# Mutating a minibinder against the serine hydrolase RBBP9

Target, RBBP9: MASPSKAVIVPGNGGGDVTTHGWYGWVKKELEKIPGFQCLAKNMPDPITARESIWLPFMETELHCDEKTIIIGHSSGAIAAMRYAETHRVYAIVLVSAYTSDLGDENERASGYFTRPWQWEKIKANCPYIVQFGSTDDPFLPWKEQQEVADRLETKLHKFTDCGHFQNTEFHELITVVKSLLKVPA

Starting minibinder, 69 residues: QEEKYEENQKENFKIFKELMRFVYELKKEGHSDDEIMAEFKEDLDEKKDDLTDKTIKYFKKYAKDFLKQ

The site consisted mostly of target loops, including residues 13–22, 47–49 and 136–142, with helical N107, E108 and K144 also taking part. The binder faced it with helices 1 and 3. All structures and binding outcomes described here were predicted by a model, not measured. Each variant was compared with its parent, the best design up to that point.

## E2K/K10R/R21A/F59M

The E2K/K10R/R21A/F59M variant was predicted to perform on par with the parent and was not kept. Binder K2 made no lasting contact, and A21 lacked arginine's hydrogen bond to target N107. Meanwhile, binder R10 settled against target L103, and M59 replaced phenylalanine against target F140. Gains and losses may have cancelled.

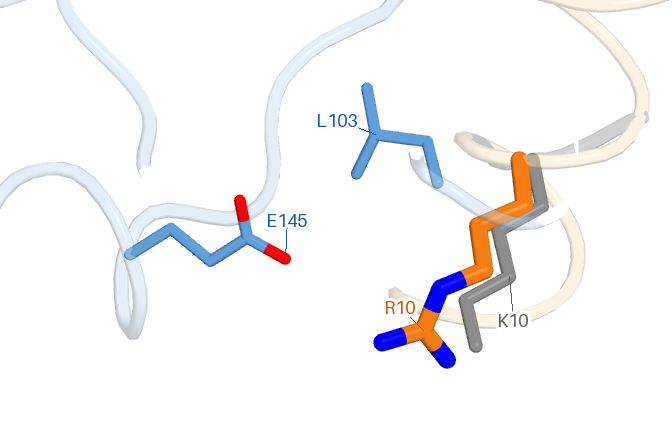
K10R is shown with the old side chain in gray, the new one in orange, and target L103 and E145 in blue. These views use one predicted model apiece and draw its polar contacts as dashes; only those that persist from model to model count as bonds in the text.

## K10R

K10R alone was computed to be binding-neutral, so the parent stayed. Arginine lay against target L103, which lysine had only grazed, but the closer fit apparently added little.

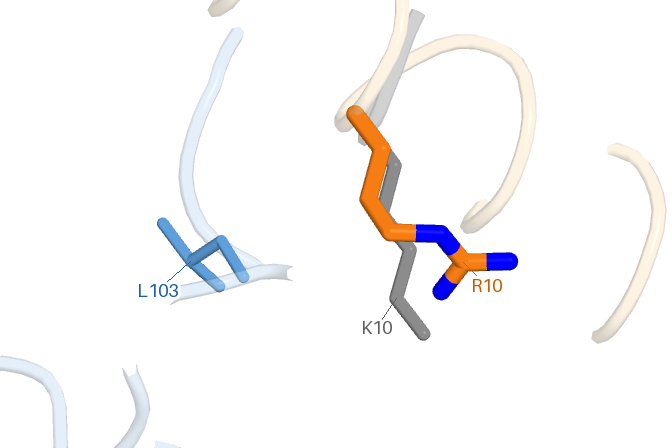
K10R is shown beside target L103.

## F13D

With F13D, the modelled interaction suffered, and the mutation was dropped. Phenylalanine in helix 1 had nestled among target L103, D105, E108 and F140, whereas the variant could not be placed reliably. A short carboxylate probably suited neither the hydrophobic nor the acidic neighbours.

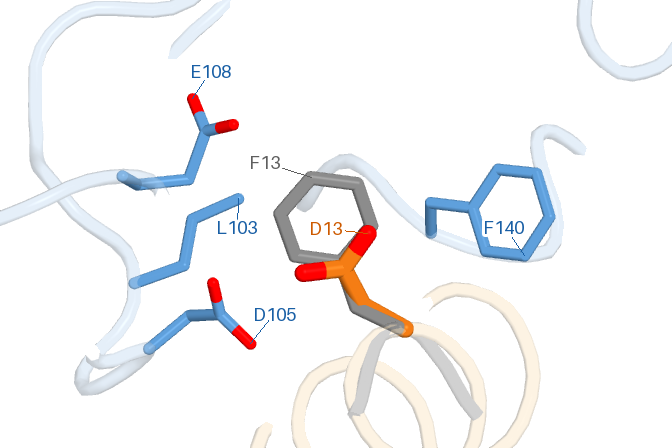
F13D is overlaid on the parent's pose, with target L103, D105, E108 and F140.

## D65S

D65S sent predicted affinity sharply up, and this variant became the parent. Aspartate in helix 3 had scarcely reached target H21, but the small, neutral serine formed a hydrogen bond to it. Binder M20 also gained packing against target N13, G14 and I48, although binder Y5, F13 and Y62 gave up some contact. The benefit may therefore have combined the new bond with a broader reseating.

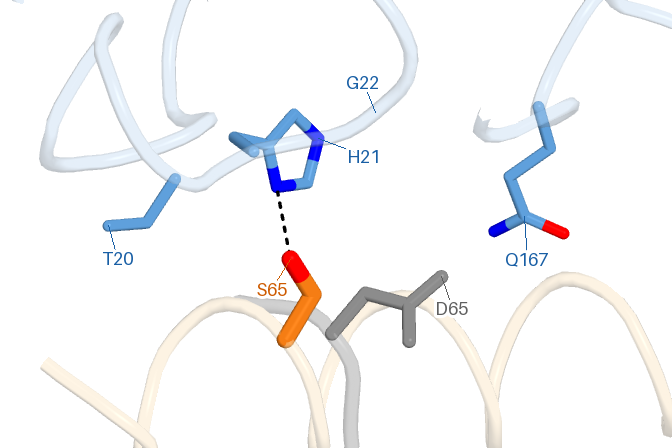
D65S is shown with target T20, H21, G22 and Q167.

## K54N

The K54N variant was predicted to perform worse than the parent and was discarded. Lysine in helix 3 had formed a salt bridge with target D137. The shorter, uncharged asparagine found no stable partner, suggesting that the charge pair mattered.

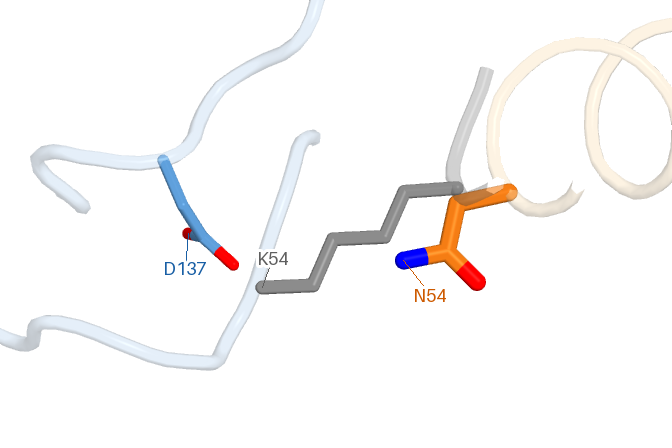
K54N is shown beside target D137.

## K14R/R21V/Y24E/Y62N

K14R/R21V/Y24E/Y62N was a loss for computed binding and was not kept. Binder R14, like lysine, only brushed target D105, while V21 retained target I48 but lost the hydrogen bond to N107. Y24E removed packing against target P47 and I48, a nonpolar patch unlikely to favor a carboxylate. Y62N gave up target G14 and H21, and binder E6 lost its salt bridge to target K144. No single mutation could be blamed.

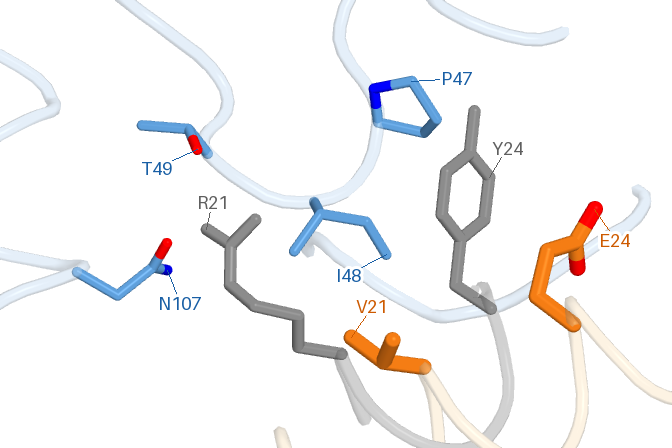
Y24E and R21V are shown with target P47, I48, T49 and N107.

## K17A

The predicted interaction suffered severely with K17A, which was rejected. Lysine in helix 1 had made a hydrogen bond to target N13 and a salt bridge to target E108. Alanine could supply neither, a likely reason that no dependable binding pose emerged.

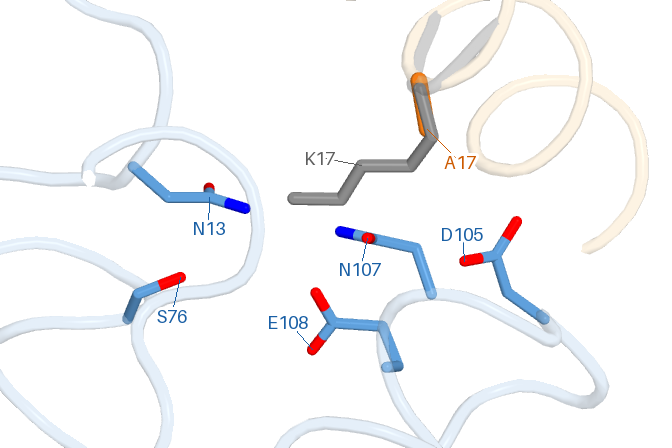
K17A is shown with target N13, S76, D105, N107 and E108.

## F59A

Computed affinity went up with F59A, which joined D65S in the parent. The mutation removed a helix 3 ring from target F140, and alanine made no steady contact of its own. Binder T55 now met target F140, while binder N12 lost its hold on target P139 and F140. Less bulk may have let the helix settle differently, but the contacts alone did not explain the gain.

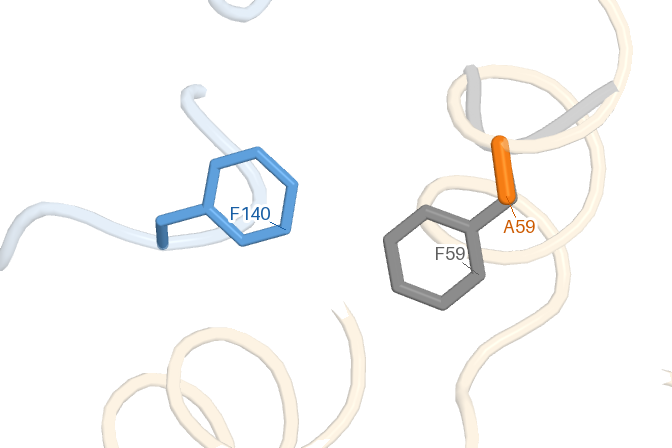
F59A is shown beside target F140.

## F13Y/M20H/Y58Q/S65H

The F13Y/M20H/Y58Q/S65H variant was predicted to perform far worse than the parent and was dropped. Its position on the target was uncertain. In the parent, binder F13 and Y58 had both touched target F140, binder M20 had covered target N13, G14 and I48, and binder S65 had bonded to target H21. Making several packing residues more polar probably hurt, though their effects could not be separated.

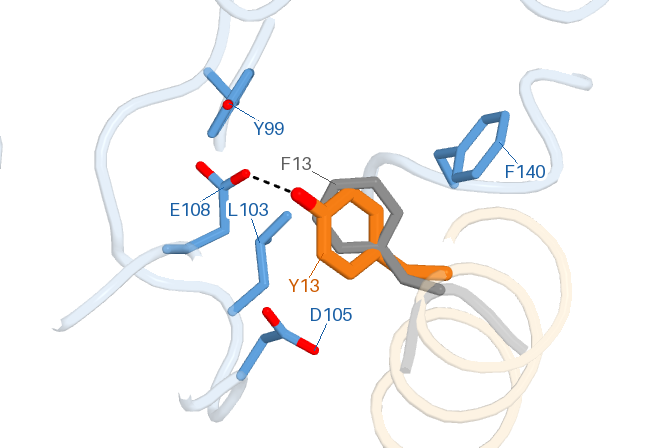
F13Y is shown with target Y99, L103, D105, E108 and F140.

## E6D/Q9G/K10S/F13Y

E6D/Q9G/K10S/F13Y was a large loss for modelled binding and was discarded. No reliable pose was found. Along helix 1, E6 had paired with target K144, Q9 had hydrogen-bonded to the backbone of target D138 and L141, and K10 and F13 had rested on target L103. Glycine could not reproduce glutamine's bonds and may have loosened the helix. F13Y was again accompanied by other mutations, leaving its own cost unknown.

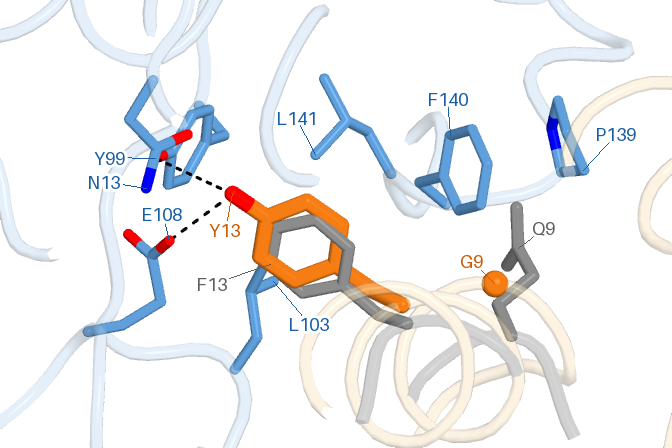
F13Y and Q9G are shown with target residues including L103, E108, P139, F140 and L141.

## E6Q/M20V/R21A/K54L

The computed interaction suffered greatly with E6Q/M20V/R21A/K54L, so the parent stayed. Binder Q6 and L54 lacked the salt bridges to target K144 and D137, respectively, although leucine touched target P139. Binder V20 reached only target G14, and A21 lost the bond to target N107. Removing charge pairs was a plausible contributor, consistent with K54N.

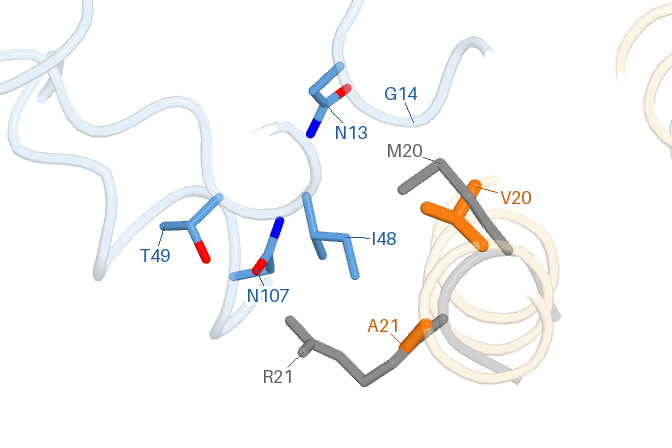
M20V and R21A are shown with target N13, G14, I48, T49 and N107.

## K14R/K17N/K61Y/Y62N

Predicted affinity rose with K14R/K17N/K61Y/Y62N, and all four mutations entered the parent. In helix 1, R14 closed onto target D105. Binder N17 gave up lysine's salt bridge but hydrogen-bonded to target N13, D105 and E108, suggesting that a neutral donor could serve here.

In helix 3, Y61 traded lysine's bond to the backbone of target Q167 for one to target G22, and lay against target H21 and Q167. Binder N62 preserved tyrosine's contacts with target G14 and H21 and added a bond to target Q167. Because Y62N had made no steady contact in the earlier combination, its role probably depended on its neighbours. The credit belonged to the set.

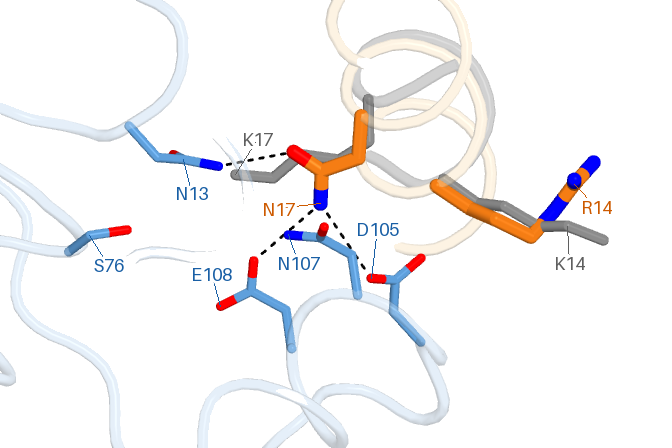
K17N and K14R are shown with target N13, S76, D105, N107 and E108.

## K10Y

The K10Y variant was expected to bind less well than the parent and was not kept. Tyrosine retained target L103 and reached target P142, and binder Y58 gained contacts too, but binder F13 lost target L141. These changes did not clearly explain the decline.

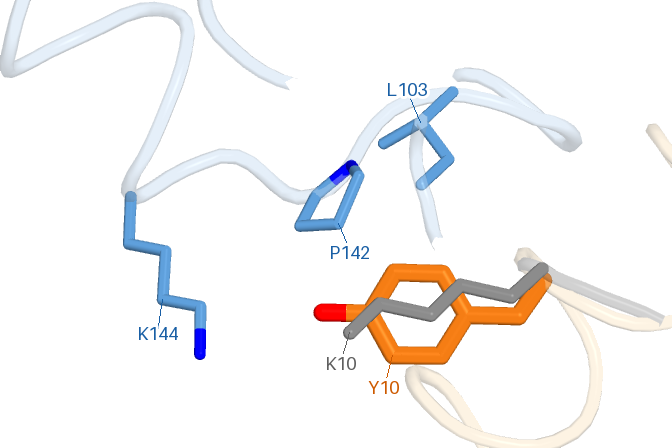
K10Y is shown with target L103, P142 and K144.

## F13M/N17S/Y58R/Y61H

F13M/N17S/Y58R/Y61H was a heavy loss for predicted binding and was rejected. Binder M13 kept target F140 but lost Y99, L103, E108 and L141, while binder S17 made none of asparagine's hydrogen bonds. Binder R58 lost target H165, and H61 held only target H21. Thinner packing and a broken polar network probably both contributed.

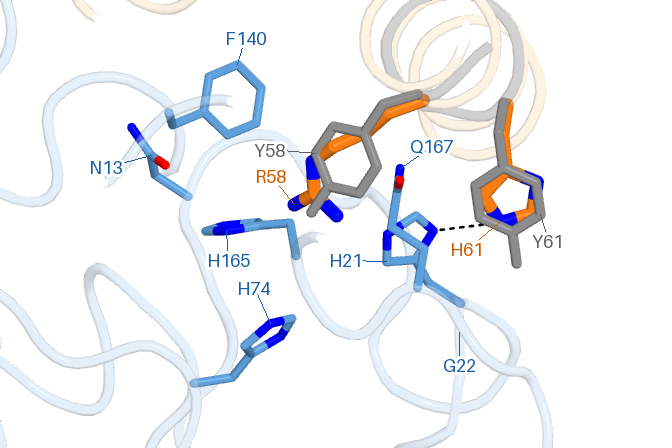
Y58R and Y61H are shown with target residues including H21, G22, F140, H165 and Q167.

## K10R in the later parent

The modelled interaction was essentially unaffected by K10R, and lysine was retained. Either long, flexible side chain rested on target L103.

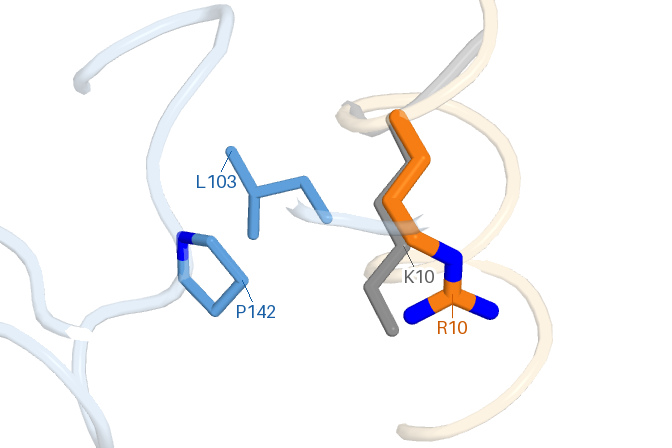
K10R is shown with target L103 and P142.

## T55V

Predicted affinity stayed about flat with T55V, which was not adopted. Valine, similar in size to threonine but nonpolar, kept target F140 and added target P139. Binder N12 and Y58 gained bonds to the target backbone, perhaps offset by lost packing at binder R14 and S65.

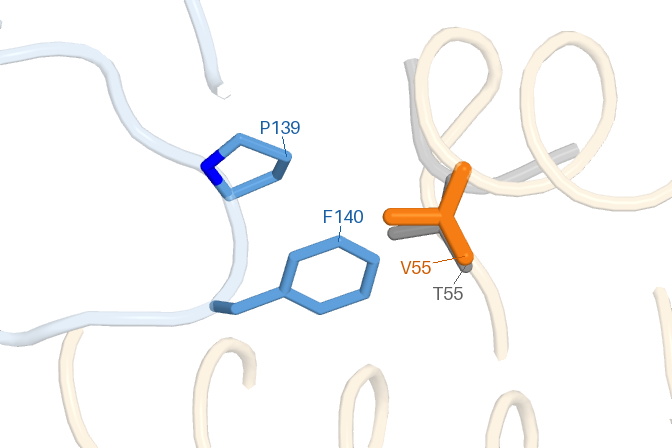
T55V is shown with target P139 and F140.

## K14R/K17N/F59A/K61Y/N62 and S65 together

The best design carried K14R/K17N/F59A/K61Y/Y62N/D65S. It was predicted to bind far better than the starting design, with a confidently modelled interface.

Final sequence: QEEKYEENQKENFRIFNELMRFVYELKKEGHSDDEIMAEFKEDLDEKKDDLTDKTIKYAKYNAKSFLKQ

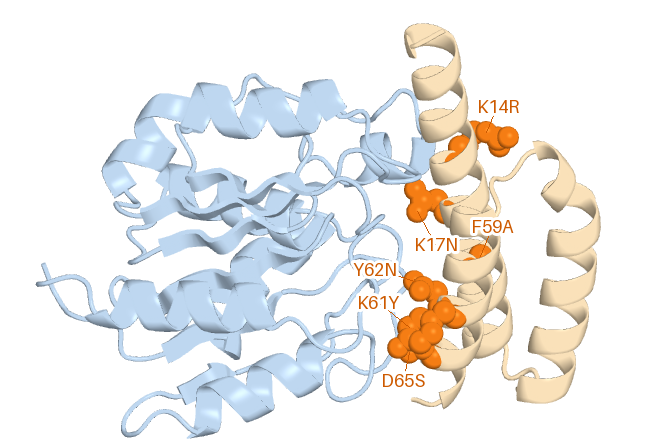
The final complex is shown with the target in pale blue, the binder in pale orange and the mutated side chains as orange spheres.

The predictions favored aromatic packing around target F140, supplied by binder F13, F16 and Y58, with small alanine at binder position 59. At binder position 17 they favored a hydrogen-bond donor able to reach target N13 and E108, either lysine or asparagine. Near target H21, the preferred binder arrangement was small, polar S65 beside aromatic Y61 and the amide of N62. Binder Q9 held the target backbone, while acidic E6 and basic K54 complemented target K144 and D137.

The changes to avoid, on these predictions, were aspartate at binder position 13, alanine at 17, tyrosine at 10 and loss of the positive charge at 54. Combinations that replaced binder F13, M20, Y24 or Y58 also fared poorly, and extra contacts alone did not ensure better predicted binding.